# Side-chain substitutions in a minibinder against human asialoglycoprotein receptor 2

A site made mostly of loops poses a mixed chemical problem: a binder must cover exposed aromatic and aliphatic side chains while accommodating the charges and backbone polar groups between them. The site considered here lies on the C-type lectin domain of human asialoglycoprotein receptor 2, and the binder is a helical protein of 63 residues. All structures and effects on binding are a prediction model's estimates, not measurements.

Target sequence: CCPVNWVEHQGSCYWFSHSGKAWAEAEKYCQLENAHLVVINSWEEQKFIVQHTNPFNTWIGLTDSDGSWKWVDGTDYRHNYKNWAVTQPDNWHGHELGGSEDCVEVQPDGRWNDDFCLQVYRWVCEK

Starting binder: QIDKKKFREKYKELAQNAKKYAESLEDLIEILSKYAEYFVEKNPEAKEIIYEVKYEVLEEFLQ

Predicted starting complex, target first:
């Protein structure tokens, strides 16, 4: 059984925030709940997530802080589901501000976008 | 060494986004303070711009 206020879907439990945090703070929040930022493994999971996140930009558990895309739970990025926006991943707008870290958020249309990790968005925990 | 006008425009866009997701004035202050620490370190010459935008966005939030 999932904890109170968590949503069960296909054997996992998900928590959808109603406030915003930077990516690292959101992941820290999830870890305190013995969870992690959501890892999207399939189109079906993607649809479920977007159904609950729309219309807000929402962090997911994907980042390239060390130069390669990594899911927070160790899932292999190369052989996993991907849903990037048509022209993306793109240069994050903050290159002109000197930032270098990219984290991934789901846009209102469900597509993924890489963004500056200190941006504040809602987030989803999974356990 | 930076284009200050372009920097201001992009920084304002970043800071404006924080208003949409902050739960309170205190939350917004914390978010924008963390932004300032990070970006001043990366862009010391933009320090004045960064703080100007921070206070602009805070003032707008209070209206």
């Amino acid at each position: 059984c999932c904890p109170v206020n968590w949503v069960e879907h296909q054997g996992s439990c998900y928590w959808f925030s109603h406030s915003g945090k930077a990516w690292a703070e959101a992941e820290k929040y999830c870890q305190l709940e013995n969870a992690h930022l959501v890892v999207i493994n399939s189109w079906e999971e993607q649809k479920f997530i977007v159904q609950h996140t729309n219309p807000f930009n929402t962090w997911i558990g994907l980042t390239d802080s060390d130069g390669s895309w990594k899911w927070v739970d160790g899932t292999d990025y190369r052989h996993n589901y991907k849903n990037w926006a048509v022209t993306q991943p793109d240069n994050w707008h903050g290159h002109e501000l000197g930032g270098s870290e990219d984290c991934v958020e789901v846009q209102p249309d469900g597509r993924w976008n890489d963004d500056f990790c200190l941006q504040v968005y809602r987030w989803v925990c999974e356990k | 060494q930076i284009d200050k006008k372009k920097f201001r425009e992009k920084y304002k866009e970043l800071a404006q986004n924080a208003k949409k997701y902050a739960e309170s004035l205190e939350d917004l202050i914390e978010i924008l303070s963390k932004y300032a620490e990070y970006f001043v370190e990366k862009n010391p010459e933009a320090k004045e711009i960064i703080y100007e935008v921070k206070y602009e966005v805070l003032e707008e939030f209070l209206q």

Each variant is made from, and compared with, the parent, meaning the best design up to that point. All substitutions are in the binder.

## 1. N17I and Y35T

The binder bearing N17I and Y35T is predicted, with some doubt, to engage the target less tightly than the parent does. In the parent, N17 on helix 1 hydrogen-bonds to target Q119 and the V120 backbone, while Y35 on helix 2 bonds to the backbone of target L118 and V120. Isoleucine lacks a polar group and threonine lacks tyrosine's reach, so either could be responsible. The variant cannot be placed reliably on the target.

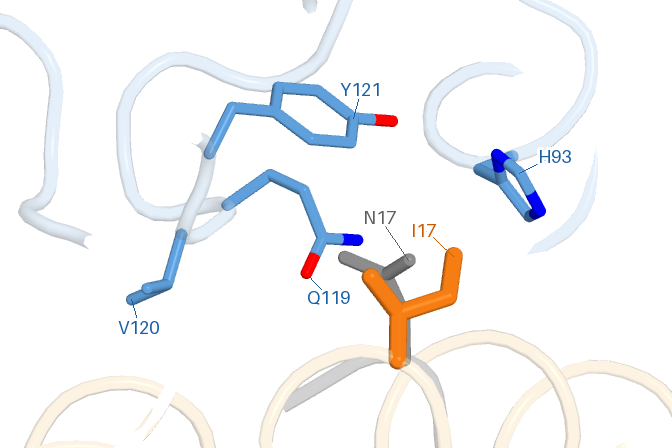
N17I, with the old side chain in gray, the new one in orange, and target H93, Q119, V120 and Y121 in blue. Throughout, dashed lines are the polar contacts of just the one model drawn; a bond that most other predictions lack is treated as absent in the text.

## 2. F7L and E23Q

The F7L/E23Q variant is expected to bind about as strongly as the parent. Leucine on helix 1 rests against target L97 as phenylalanine does, while Q23, in a loop, gives up glutamate's hydrogen bond to target S19. Neither the ring nor that bond seems essential. The parent is retained.

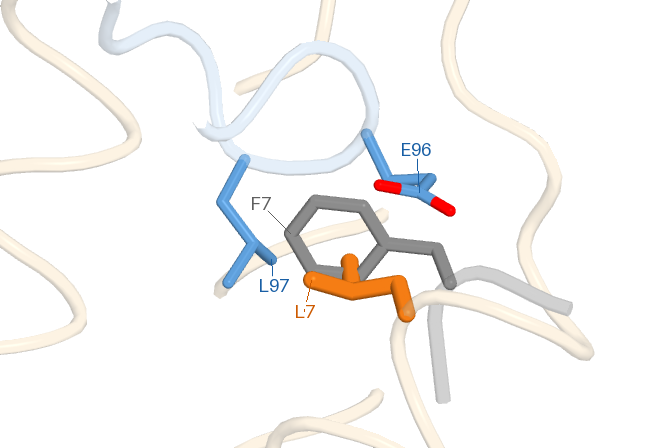
F7L beside target E96 and L97.

## 3. K6Y and Y21W

In the presence of K6Y and Y21W, both on helix 1, modelled binding appears unaffected. Binder position 6 trades a salt bridge with target E96 for packing and a hydrogen bond with H93. Binder W21 still meets target V120 and R122, leaves Y121, and reaches S19 and G20. These exchanges may offset one another, and neither substitution is kept.

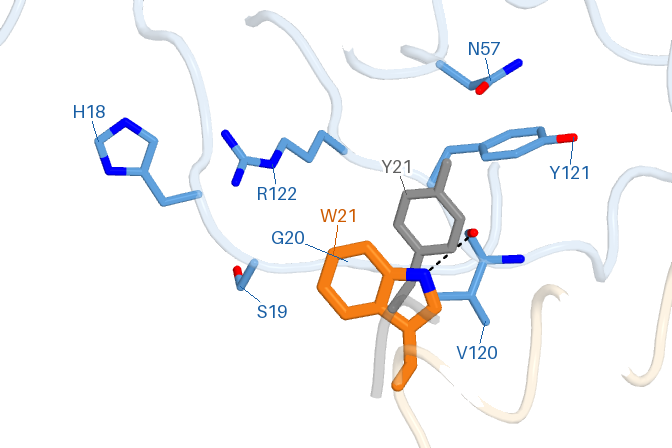
Y21W among target residues including S19, G20, V120, Y121 and R122.

## 4. N17Q and Y35K

N17Q with Y35K appears to impair predicted binding, and no dependable arrangement of the complex emerges. Glutamine preserves the amide at binder position 17, although on a longer arm, while lysine replaces the ring lying against target L118. Loss of that ring is a plausible cause shared with variant 1, but position 17 changes both times.

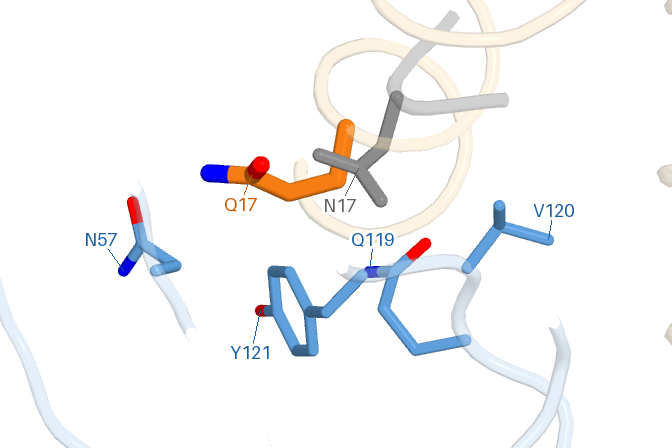
N17Q with target N57, Q119, V120 and Y121.

## 5. L14K and Y21F

The L14K/Y21F variant is predicted to bind about as strongly as the parent. On helix 1, L14 touches only target Q119, whereas K14 also reaches W92, L97 and F116 and forms a salt bridge with D115. Binder F21 preserves tyrosine's packing. Hydrogen bonds from binder N17 to target Q119 and from binder Y35 to the target L118 backbone disappear, perhaps cancelling the gains. The starting design remains the parent.

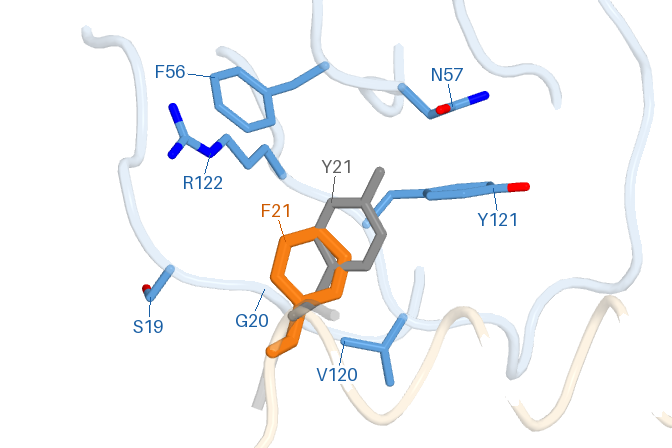
Y21F among target residues including S19, G20, V120, Y121 and R122.

## 6. L14K and Y35W

The binder bearing L14K and Y35W is computed to engage the target far more tightly than the parent does. Binder K14 again pairs with target D115, lies against W92 and makes a backbone hydrogen bond to Q119. Binder W35 loses tyrosine's bond to the target V120 backbone but keeps the one to L118, and spreads across F116, L118 and Q119.

An indole offers a broad face along with a hydrogen-bond donor, which may suit this partly polar patch. Variant 5 suggests that L14K might not suffice, but neither substitution is tested alone. Both are carried forward.

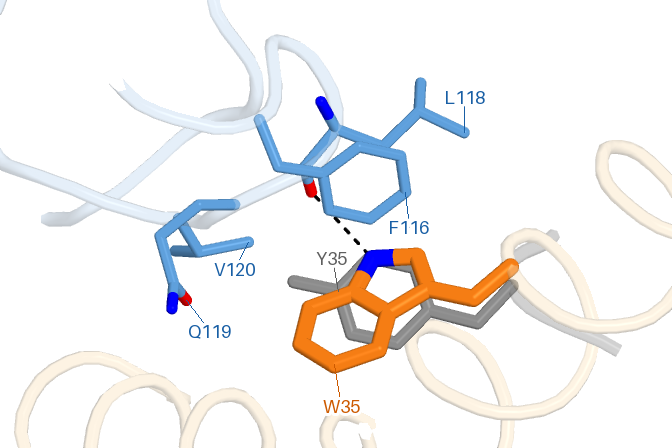
Y35W with target F116, L118, Q119 and V120.

## 7. Y21K and Y38W

In the presence of Y21K and Y38W, predicted binding appears greatly diminished, and the binder's placement becomes uncertain. The parent's Y21 lies among target F56, V120, Y121 and R122 and hydrogen-bonds to N57, while its Y38, on helix 2, covers target F116 and L118. Lysine removes a ring and brings positive charge near an arginine, and tryptophan may crowd position 38. Either could explain the loss.

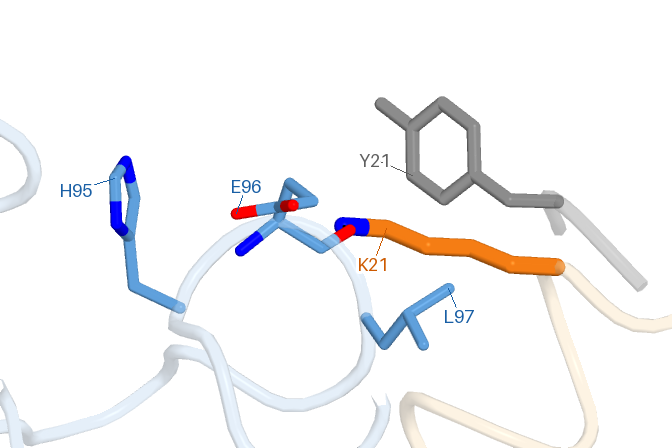
Y21K, with the old binder superposed on the new pose and target H95, E96 and L97 drawn.

## 8. K6A and W35K

K6A with W35K appears to impair computed binding severely, leaving no trustworthy pose. Alanine removes the side chain that touches target E96, and lysine replaces the indole covering F116, L118 and Q119. Because binder position 6 tolerates a change in variant 3, the missing ring at 35 is the likelier cause.

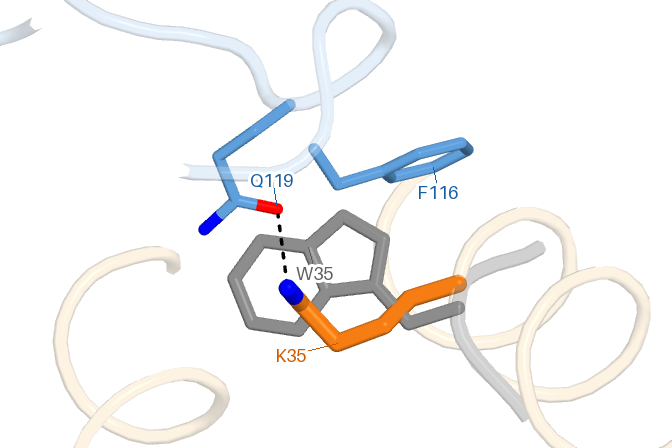
W35K, with the old binder superposed on the new pose and target F116 and Q119 drawn.

## 9. F39W

The F39W variant is expected to bind about as strongly as the parent. On helix 2, tryptophan retains phenylalanine's contacts with target L97 and F116, reaches G98 and hydrogen-bonds to the L97 backbone. Meanwhile, binder I2 and N43 lose touch with target L97. The larger ring seems to redistribute packing without net benefit, and it is not adopted.

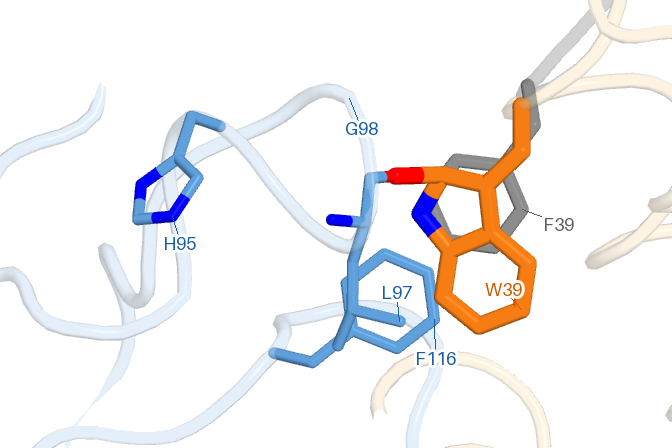
F39W with target H95, L97, G98 and F116.

## 10. W35Y and V40A

The binder bearing W35Y and V40A is predicted to engage the target less tightly than the parent does. The restored tyrosine hydrogen-bonds to target Q119 and the V120 backbone but lacks tryptophan's coverage of F116 and L118. This supports a preference for the indole. However, V40A, which has no lasting target contact before or after, could also loosen the binder's own packing.

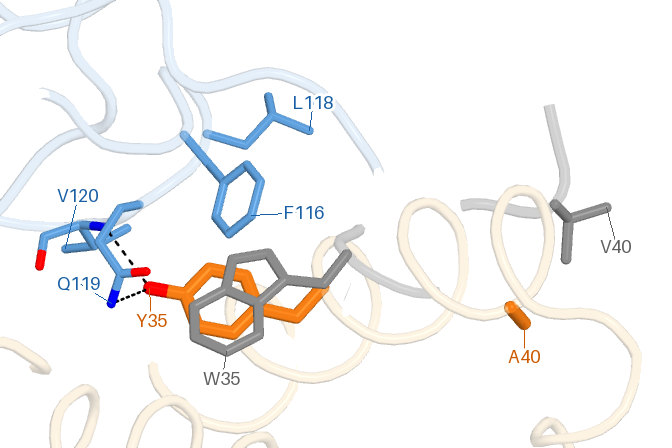
W35Y and V40A, shown with target F116, L118, Q119 and V120.

## 11. I2F and I50V

In the presence of I2F and I50V, modelled binding appears diminished. Near the binder's N terminus, F2 keeps the contact with target L97 and adds packing and a backbone hydrogen bond with E96. Position 50, on helix 3, makes no consistent target contact in either form. The binder K14 backbone loses its bond to target Q119, but the contacts do not clearly explain the decline.

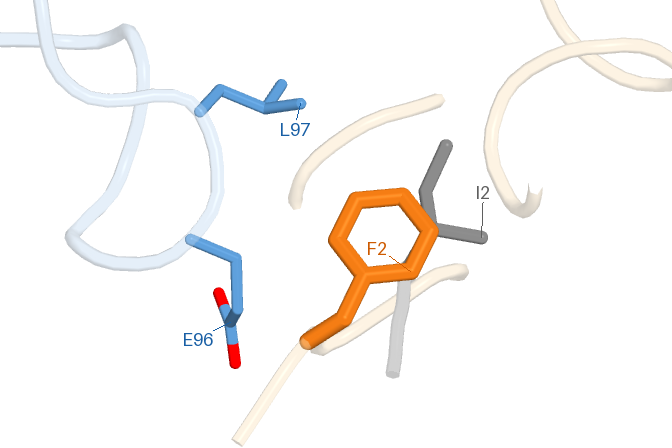
I2F near target E96 and L97, with the old binder superposed on the new pose.

## 12. K34E

K34E appears to have essentially no effect on predicted binding. This helix 2 lysine forms a salt bridge with target E25 in the starting design, but in the parent it merely grazes L118. Glutamate settles against that same leucine, suggesting that charge here matters little in this parent. Lysine is retained.

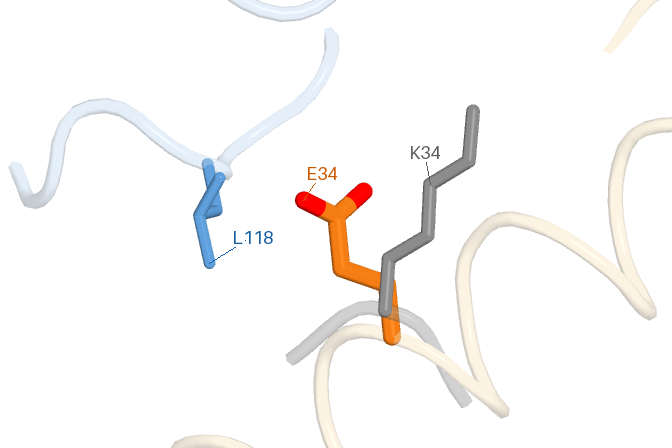
K34E beside target L118.

## 13. Y21M and F39S

The Y21M/F39S variant is predicted to bind far less strongly, and its position on the target is unresolved. Methionine cannot reproduce the ring of binder Y21 or its hydroxyl near target N57, and serine is too small and polar to replace binder F39 against target L97 and F116. Lost aromatic packing is a likely cause, although each position's share is unknown.

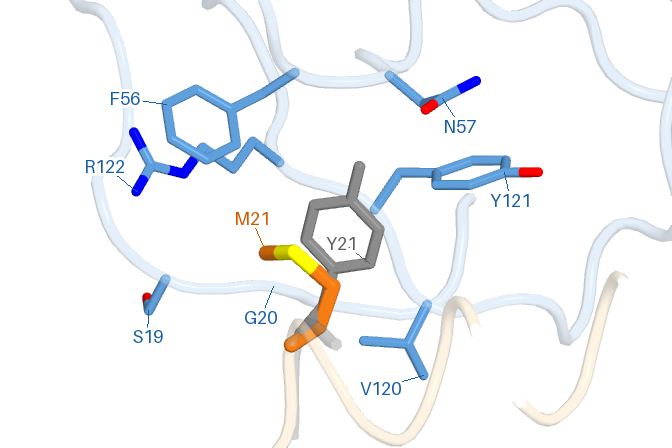
Y21M among target residues including F56, N57, V120, Y121 and R122.

## 14. Y11F and A18M

The binder bearing Y11F and A18M is expected to engage the target less tightly than the parent does. Both helix 1 positions gain contacts: F11 meets target W92, and M18 reaches target V120 where alanine only brushes Q119. These gains do not explain the result. One possibility is that methionine is too bulky for the helix to seat comfortably.

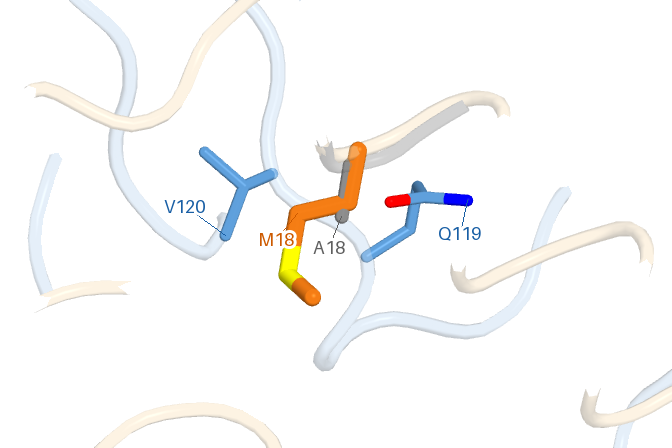
A18M with target Q119 and V120.

## 15. N17M

In the presence of N17M, predicted binding appears enhanced. The parent's N17 no longer hydrogen-bonds to target Q119 and only skims Q119 and Y121, whereas methionine packs against both. A flexible, nonpolar chain probably serves better than an amide with no partner. Binder Y21 also gains packing against target N57, and binder K34 regains its salt bridge with target E25. As the only substitution, N17M accounts for the improvement, and it is carried forward.

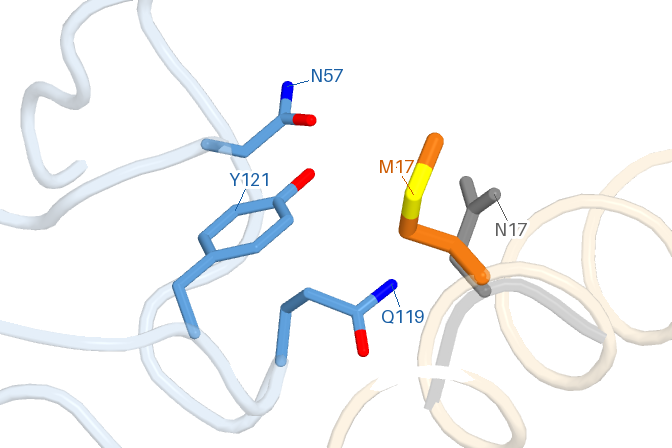
N17M with target N57, Q119 and Y121.

## 16. K19L and K42N

K19L with K42N appears to impair modelled binding. Binder position 19, on helix 1, has no persistent target contact either way, while N42 on helix 2 loses lysine's glancing approach to target L97, G98 and G99. The binder shifts, and its K10 leaves target D90 and W92 for H95, E96 and L97. The effect may therefore be indirect, including loss of the salt bridge to D90.

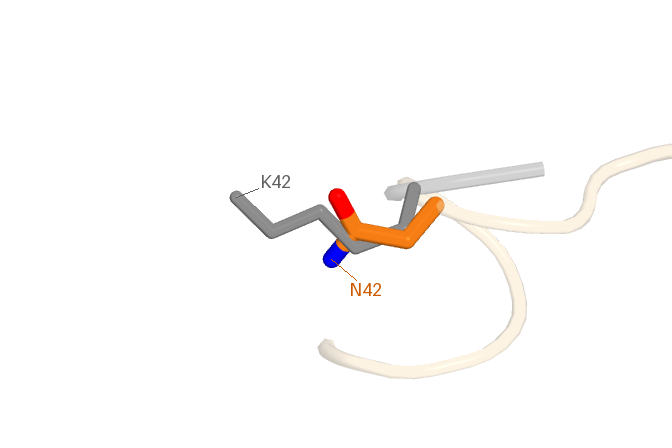
K42N, with the old binder superposed on the new pose and no target residue near enough to draw.

## 17. M17A and K42F

The M17A/K42F variant is computed to bind less strongly. Alanine gives up methionine's packing against target Q119 and Y121, consistent with the value of a longer side chain there. Binder F42 gains contact with target G98 and G99, but binder K10 again loses its salt bridge to target D90. Either substitution could contribute.

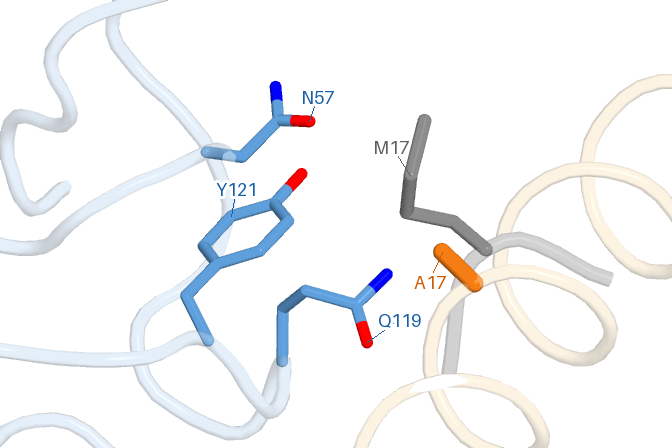
M17A with target N57, Q119 and Y121.

## 18. K10M and A18L

The binder bearing K10M and A18L is predicted to engage the target less tightly than the parent does. On helix 1, M10 lies against target W92 and H93 but cannot keep lysine's salt bridge with D90. Binder L18 reaches target V120, as methionine does in variant 14. The lost charge, crowding at position 18, or both may be responsible.

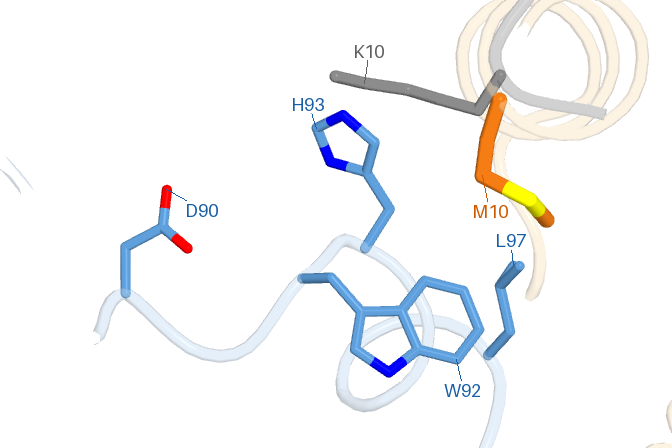
K10M with target D90, W92, H93 and L97.

## 19. Y11F and F61L

In the presence of Y11F and F61L, predicted binding appears slightly enhanced. Neither position 11 on helix 1 nor position 61 on helix 3 holds a stable target contact before or after. Binder Y38 gains packing against target G99, but the contacts offer no direct explanation. Both substitutions are kept.

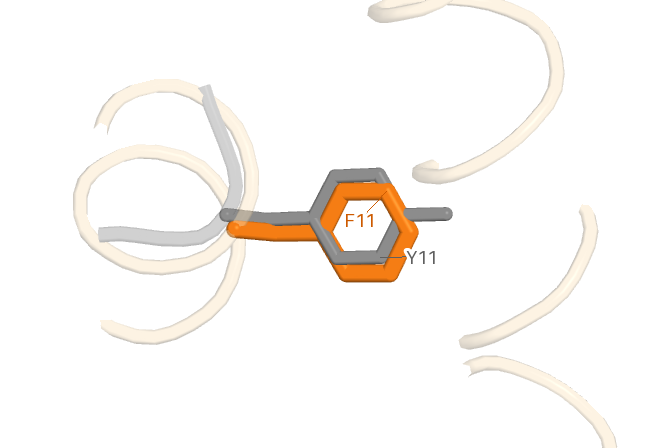
Y11F, with no target residue near enough to draw.

## What the predictions favor at this site

Variant 19 is the best design overall and is predicted to bind far more strongly than the starting binder. It carries Y11F, L14K, N17M, Y35W and F61L.

Final binder: QIDKKKFREKFKEKAQMAKKYAESLEDLIEILSKWAEYFVEKNPEAKEIIYEVKYEVLEELLQ

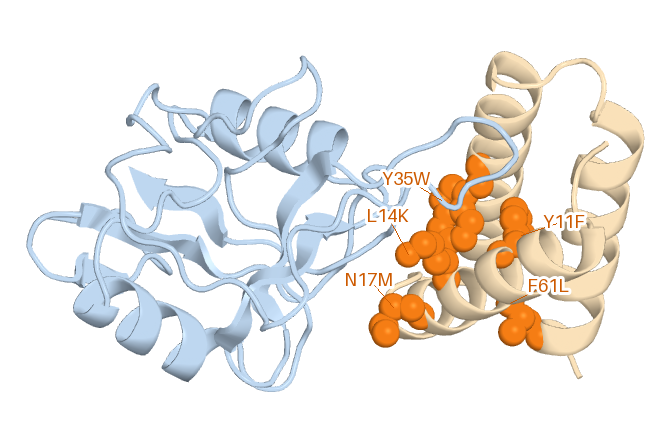
The final complex, with the target in pale blue, the binder in pale orange and side chains that differ from the start as orange spheres.

The predictions favor aromatic side chains at binder positions 35, 38 and 39, together covering target L97, F116 and L118. Tryptophan seems best at 35, where it also bonds to the target backbone. Tyrosine is retained at 38, and phenylalanine or tryptophan serves at 39. Another ring belongs at binder position 21, against target V120 and R122, where phenylalanine and tryptophan also appear tolerated in the starting design.

Along helix 1, the favored pattern is methionine at 17 against target Q119 and Y121, lysine at 14 paired with target D115, lysine at 10 beside target W92 and D90, and a small residue at 18. Of these, only methionine 17 is supported by a single substitution.

The predictions argue against removing the rings at binder positions 21, 35 or 39, enlarging A18 or Y38, or replacing K42, although each warning rests on paired substitutions. Added contacts alone are a poor guide: the favored designs combine broad packing over the target's nonpolar side chains with partners for its nearby charges and backbone groups.